User: A leucine on one of the target's helices lies against both a loop and the framework of my nanobody. The target is an HPt domain-containing protein from Mesorhizobium.

Target sequence: MDVAQDALDKLLDLIGGDQDSLAELIESFLEESTLLVEQMRRAAESGDRSGLGRAAHTLKSSARDFGANQLSALCAAMEQSCRASMPGGAATEVELIADACDRVSGDLSSRLADLKRGGQPNEHRIGDTTT

Starting nanobody: QVQLQESGGGLVQAGGSLRLSCAGSGRNVSFAVMAWFRQAPGKEREFVSSIFSSQRYIVYRDSVKGRFTIARDNAANAVYLQMNSLKPEDTAVYYCAALGSSDYTTYWGQGTQVTVSS

Computed backbone of the complex, before any changes:
């Protein structure tokens, strides 16, 4: 497991037990992480060092929010490597990141399925962009 | 090692305002989520509001929506709670809580008293 279920329980507690908010957070990560991995692939193919580093930085931060330490560490290494020059073997390292991201996404998707089966609308939930 | 310190509590009349602050300290500290909880005498601790490090995601307890505003300063490892239109029902000890990004451990502050007189 790349994201422990007890880590997600701690996260749920810190948002007041708001299961719909947790589900939306997970859905946002699943969508965003897919886009970021594609951005990394394109950046590695085109030699876009700064784009590769920025995408790695963003995914590093999102992974840390969920306690996905292996994915975060891979992203941190990519970000660091991008500071000076285009890393040799960038395409290979991006695929290592993609594999770790798939495992994190699998763990999060399992929790999301559980939330949707047992979940109910949260009457006081606030969207992330309006606050 | 990691410590949270609240400040800004006090006595205020109903309808008044207070701003709570909480700062985290410690080596290599960062927080995925920072939150405010409160506990009135004889009651269980209850959630008030939380904010993620991205600041894209904010949650409020229904009874404080529109009156309380949470914000955070990631560079300072700090979270703030602006409390407007205070009611006697808001009287409680307010606790800062945070979830460490790296260790995924929940940290709690010592609490700060908020008293709203009618």
């Amino acid at each position: 497991m790349d994201v422990a279920q007890d880590a997600l329980d701690k996260l749920l507690d810190l948002i007041g037990g708001d299961q719909d908010s947790l589900a939306e957070l997970i859905e946002s990560f699943l969508e965003e992480s897919t886009l970021l991995v594609e951005q990394m692939r394109r950046a590695a193919e085109s030699g876009d060092r700064s784009g590769l580093g920025r995408a790695a930085h963003t995914l590093k931060s999102s992974a840390r929010d969920f306690g996905a330490n292996q994915l975060s560490a891979l992203c941190a290494a990519m970000e660091q490597s991008c500071r000076a020059s285009m890393p040799g073997g960038a395409a290979t390292e991006v695929e290592l990141i993609a594999d770790a991201c798939d495992r994190v996404s699998g763990d999060l998707s399992s929790r999301l399925a559980d939330l949707k089966r047992g979940g109910q609308p949260n009457e006081h939930r606030i969207g992330d962009t309006t606050t | 090692q990691v410590q949270l310190q609240e400040s800004g509590g006090g006595l205020v009349q109903a309808g008044g305002s207070l701003r709570l602050s909480c700062a985290g300290s410690g080596r290599n500290v960062s927080f995925a989520v920072m939150a405010w909880f409160r506990q009135a005498p004889g009651k269980e601790r209850e959630f008030v509001s939380s904010i993620f490090s991205s600041q894209r995601y904010i949650v409020y307890r229904d009874s404080v929506k529109g009156r309380f505003t949470i914000a955070r300063d990631n560079a300072a490892n700090a979270v703030y709670l602006q409390m407007n239109s205070l009611k006697p029902e808001d009287t409680a000890v307010y606790y800062c809580a945070a979830l460490g990004s790296s260790d995924y451990t929940t940290y709690w502050g010592q609490g700060t008293q908020v008293t709203v007189s009618s």

How do they fit together?

Advisor: Every structure and binding effect here is computed, not measured in a laboratory. Numbering runs sequentially along each chain, without an antibody scheme. That leucine is the target's L14, which meets binder V33, F37 and S50. Beside it, target L11, I15 and L25 support binder F52, while CDR1 and CDR3 reach target R64 and D65. Each mutant is compared with the reference, the best design so far, initially your starting nanobody.

User: Binder A32 in CDR1 rests against target D65, and Q55 in CDR2 has no lasting contact. A32->P + Q55->G would impair predicted recognition. True?

Advisor: True, predicted recognition is impaired. P32 still meets D65, but the binder shifts and its Y57 leaves target S21 and E24. Proline stiffens a backbone and glycine loosens it, so either might disturb a loop; this mutant cannot separate them.

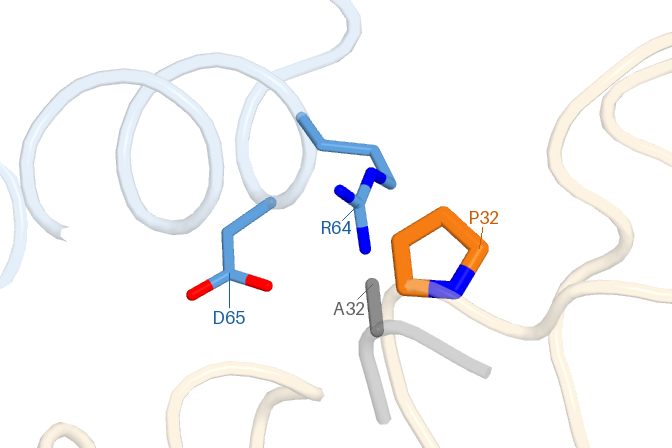
A32->P near target R64 and D65, with the old side chain gray, the new one orange and target residues blue. Here and below, any dashes link polar atoms that lie close in one sampled model; the text counts only contacts that most of the models share.

User: Binder A97 in CDR3 only grazes target L14. Will A97->G let the model engage the target more strongly?

Advisor: No, about as strongly in the prediction. G97 has no stable contact, while binder W108 now meets L14. The alanine methyl seems dispensable.

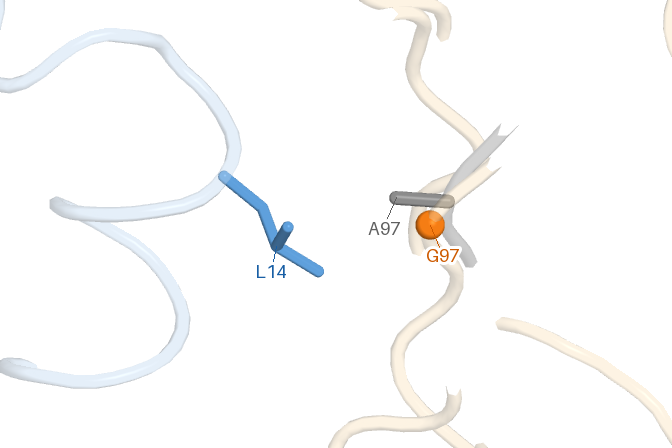
A97->G near target L14.

User: My colleague expects A32->S, replacing the methyl against target D65, to bind more poorly than the reference. Is that so?

Advisor: No, predicted binding is comparable. S32 only brushes target R64 and D65. In a shifted pose, binder V33 and F47 gain contact with target L11 and L14, while Y57 leaves target S21 and E24. These changes may offset each other.

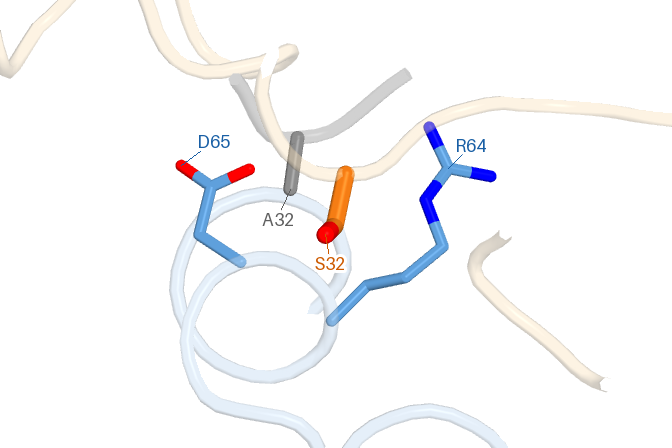
A32->S near target R64 and D65.

User: Binder T106 in CDR3 lightly touches target K10 and L14. How does T106->N change predicted affinity?

Advisor: It probably leaves it unchanged. N106 lies against L14, and the binder shifts, again taking Y57 off target S21 and E24. Either small polar residue appears acceptable here.

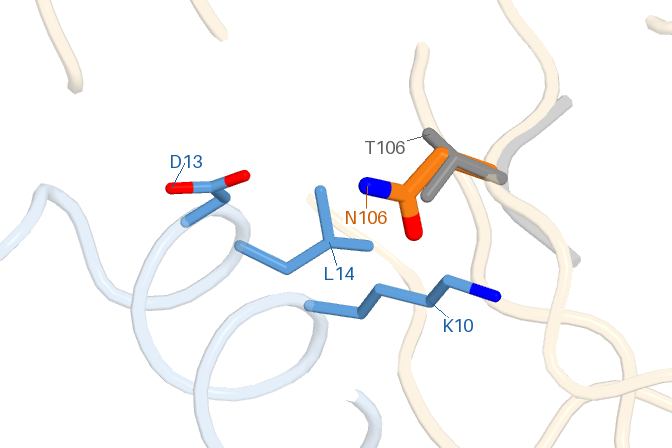
T106->N near target K10, D13 and L14.

User: Binder S102 in CDR3 hydrogen-bonds to target R64, and A32 touches target D65. Verdict on A32->K + S102->Q?

Advisor: Detrimental in the prediction. K32 bonds to the R64 backbone, forming no salt bridge with D65, and Q102 finds no regular partner. The pose moves, binder Y57 switches to target E32 and S62, and binder S50 loses its hydrogen bond to the target's L14 backbone. The long lysine may fit poorly, though both mutations could contribute.

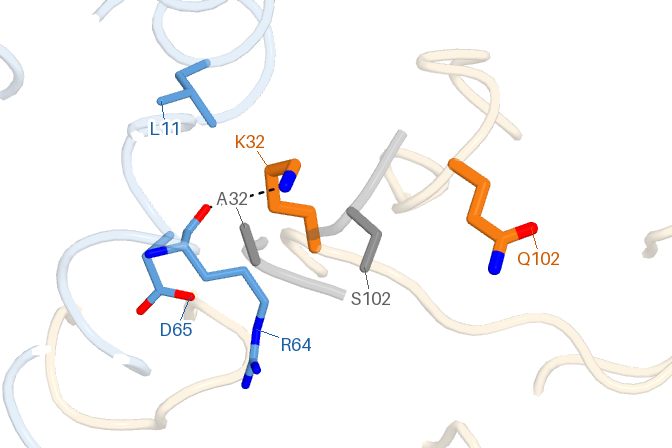
A32->K + S102->Q near target L11, R64 and D65.

User: Summarise the predicted consequence of S102->Q alone, replacing the serine bonded to target R64.

Advisor: Unaltered binding is predicted. Q102 uses its backbone to bond to target N69, and binder Y57 trades target S21 and E24 for S28. The serine's bond seems replaceable, which points to K32, alone or in combination, as the previous mutant's problem.

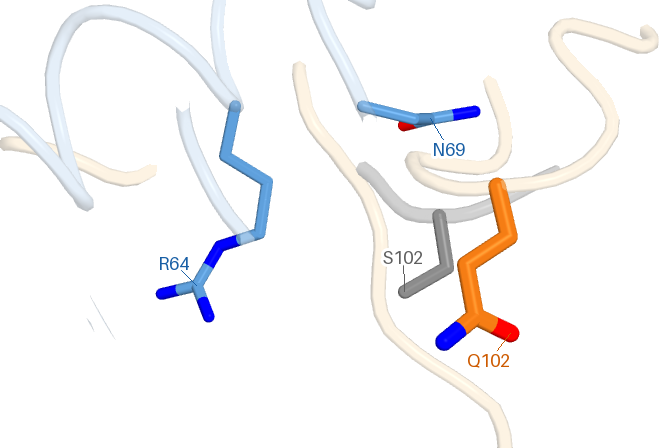
S102->Q near target R64 and N69.

User: Neither N28 in the binder's CDR1 nor its Q55 keeps hold of the target. N28->T + Q55->G would impair predicted recognition. True?

Advisor: Not true; predicted recognition stays steady. Neither replacement makes a lasting contact. Since G55 is tolerated here, proline becomes the likelier cause of the first mutant's decline.

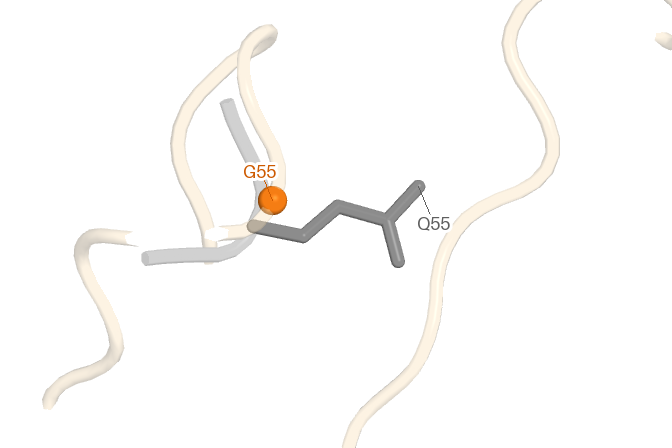
Q55->G, with no target residue close enough to be drawn.

User: Binder S101 in CDR3 leans on target R64. Will S101->G give stronger modelled engagement?

Advisor: Yes, stronger in the model, so this mutant becomes the reference. G101 only skims target R64 and N69, but the binder resettles: A32 meets target R64, V33 meets L11 and F47 meets L14. Binder Y57 leaves target S21 and E24, and L99 leaves L11. Glycine's flexibility may permit a better overall fit, although similar gains brought no benefit with A32->S.

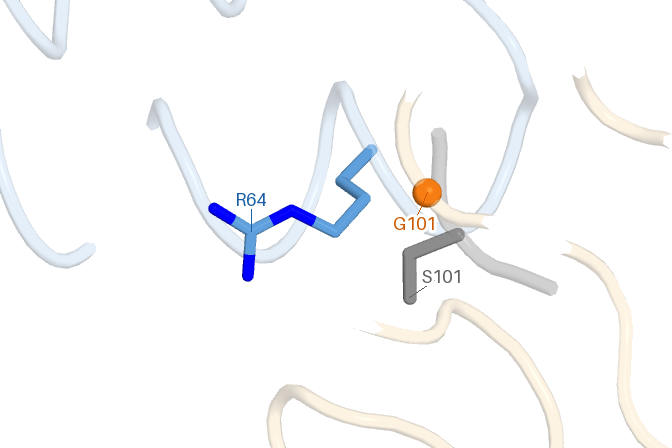
S101->G near target R64.

User: In this reference, binder S54 in CDR2 hydrogen-bonds to target D65 through its backbone and side chain, and the S102 backbone bonds to target N69. My colleague expects S54->F + S102->G to bind more poorly. Do you agree?

Advisor: No, it is predicted to bind more strongly, and both mutations join G101 in the reference. F54 settles among target S28, F29, E32, S62 and F66, while G102 keeps the backbone bond to N69. As the pose adjusts, binder Y57 regains target S21 and binder S30 bonds to target R64. Burying a ring beside two target phenylalanines plausibly outweighs the lost D65 bonds, but neither mutation is isolated here.

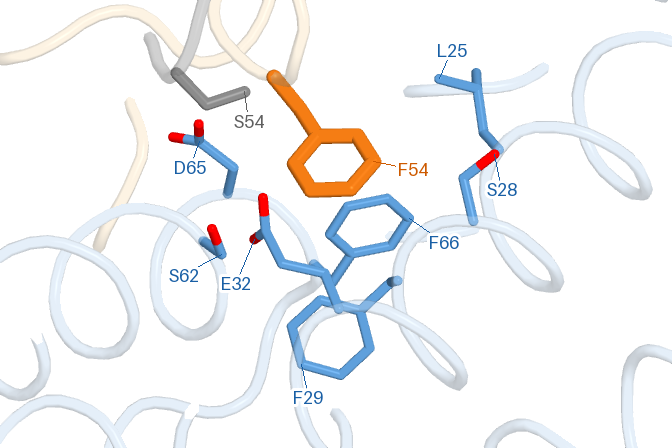
S54->F among target L25, S28, F29, E32, S62, D65 and F66.

User: In CDR2, binder S53 now grazes target D65, while Y57 lies along target S21, E24 and L25, hydrogen-bonding to the first two. How does S53->Q + Y57->L change predicted affinity?

Advisor: It probably lowers it. Q53 has no settled contact. L57 still touches S21 and L25 but lacks a hydroxyl for those bonds, and binder F54 slips from target S28, F29 and E32. CDR2 seems less well seated, through either mutation or both.

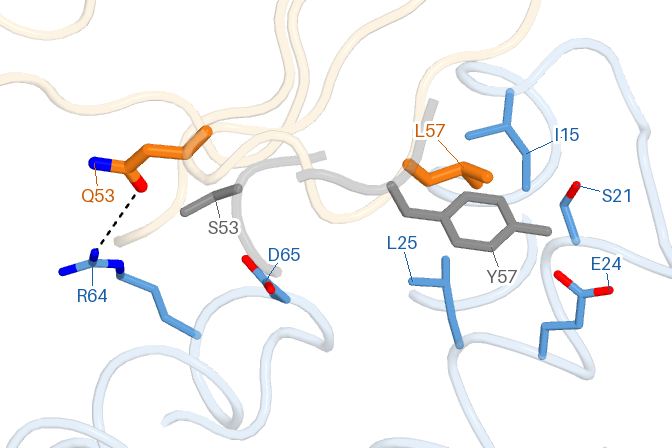
S53->Q + Y57->L near target I15, S21, E24, L25, R64 and D65.

User: Binder G101 makes only glancing contact with target R64. Verdict on G101->S?

Advisor: Beneficial in the prediction, so serine returns to the reference, alongside F54 and G102. S101 lies against R64 and hydrogen-bonds to both it and target D65, while binder S30 lets go of R64. The original S101 lacked these bonds. The shifted pose or the neighbouring glycine may now position its hydroxyl better, so the preference here apparently depends on context.

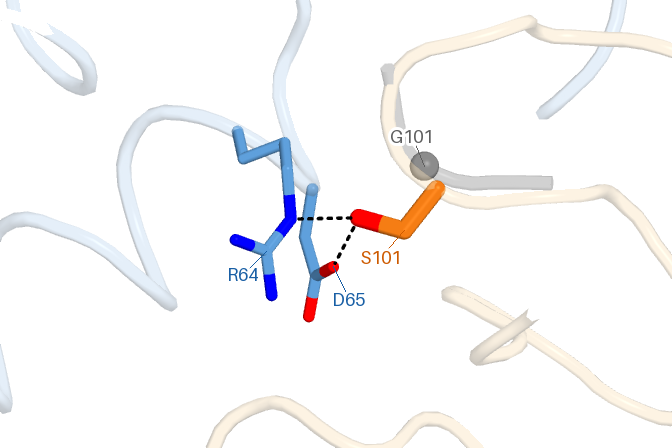
G101->S near target R64 and D65.

User: Binder L99 in CDR3 sits against target K10 and L11, and S101 bonds to target R64 and D65. Summarise the predicted consequence of L99->F + S101->T.

Advisor: Greatly reduced binding is predicted. F99 keeps both contacts and adds target A7, but T101 loses the hydrogen bonds, and binder Y104 loses its bond to the R64 backbone. A larger ring, a branched side chain or both may push CDR3 out of position.

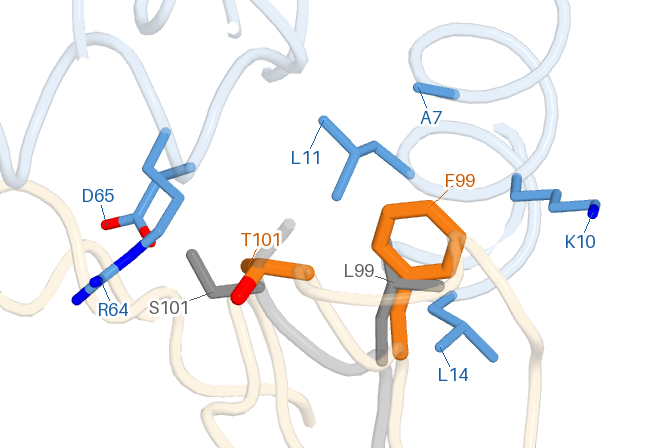
L99->F + S101->T near target A7, K10, L11, L14, R64 and D65.

User: Binder Y57 covers target S21, E24 and L25 and hydrogen-bonds to E24. Y57->D would impair predicted recognition. True?

Advisor: True, predicted recognition suffers. D57 retains only L25. Aspartate is short and brings negative charge toward a glutamate, so it probably cannot replace the ring and hydroxyl. Earlier poses tolerated losing Y57's contacts with S21 and E24, so their value may depend on the pose.

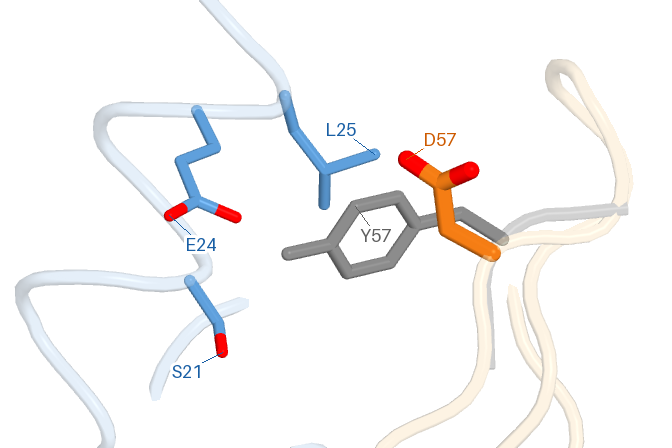
Y57->D near target S21, E24 and L25.

User: Will S101->E, replacing the hydroxyl bonded to target R64 and D65, strengthen modelled engagement?

Advisor: No, modelled engagement is weaker. E101 touches R64 without forming a salt bridge, loses both hydrogen bonds and sits close to the negative D65. Repulsion and extra length likely outweigh any attraction to the arginine.

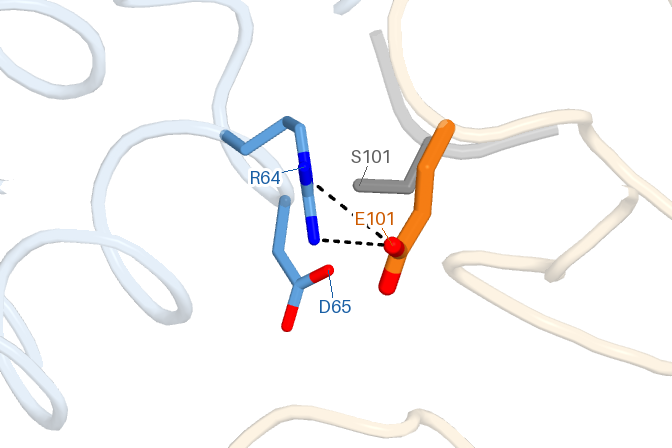
S101->E near target R64 and D65.

User: Binder F54 nestles among target S28, F29, E32, S62 and F66. My colleague expects F54->K to bind more poorly than the reference. Is that so?

Advisor: Yes, the prediction agrees with your colleague. K54 forms a salt bridge with E32 and a hydrogen bond to S62, but gives up the ring's packing. Binder F47, F52 and Y57 also lose contact with target L14, I15 and S21, respectively. This pocket seems to reward nonpolar burial over charge pairing, supporting a role for F54 in the earlier gain.

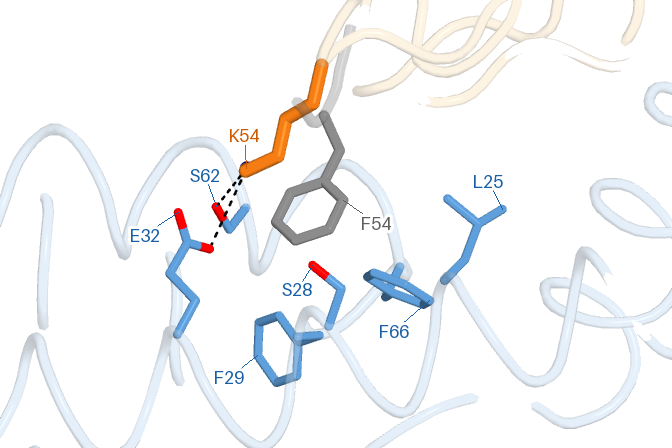
F54->K among target L25, S28, F29, E32, S62 and F66.

User: Binder V33 in CDR1 rests on target L14. How does V33->Q change predicted affinity?

Advisor: It probably leaves it unchanged, so valine stays. Q33 touches target L11 and L14 and hydrogen-bonds to their backbones, while binder V59 gains target S21. The cost of taking an amide out of water may cancel the new bonds.

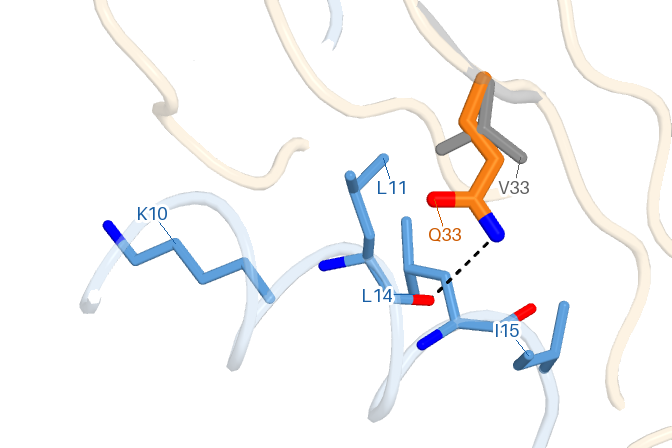
V33->Q near target K10, L11, L14 and I15.

User: Which design comes out best, and what does this target want?

Advisor: The best carries S54->F + S102->G, with position 101 back at serine. It is predicted to bind far better than the start, with a confidently modelled interface.

Final nanobody: QVQLQESGGGLVQAGGSLRLSCAGSGRNVSFAVMAWFRQAPGKEREFVSSIFSFQRYIVYRDSVKGRFTIARDNAANAVYLQMNSLKPEDTAVYYCAALGSGDYTTYWGQGTQVTVSS

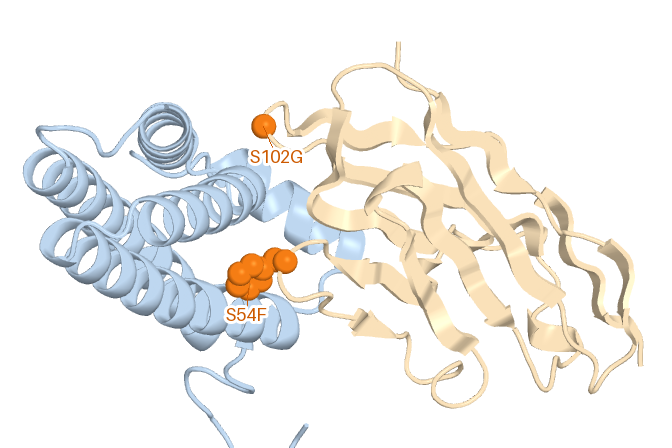
The whole final complex, with the target pale blue, the binder pale orange and side chains that differ from the start as orange spheres.

The predictions favor nonpolar cover over target L11, L14, I15 and L25, supplied by binder V33, F37, F47, F52, V59 and L99, with S50 bonding to the L14 backbone. Most of these are never varied, so their roles are inferred from contacts. In CDR2, the models favor phenylalanine at 54, beside target F29 and F66, and tyrosine at 57, reaching target E24.

In CDR3, they favor a small residue at 101, with serine best once F54 and G102 are present, bonding to target R64 and D65. Binder 102 reaches target N69 through its backbone, while Y104, also never varied, spans target A7, K10, R64, G67 and N69.

The predictions disfavor lysine at binder 54, aspartate at 57 and glutamate at 101. On evidence from paired mutations only, they also argue against proline or lysine at 32, Q53 with L57, and especially F99 with T101.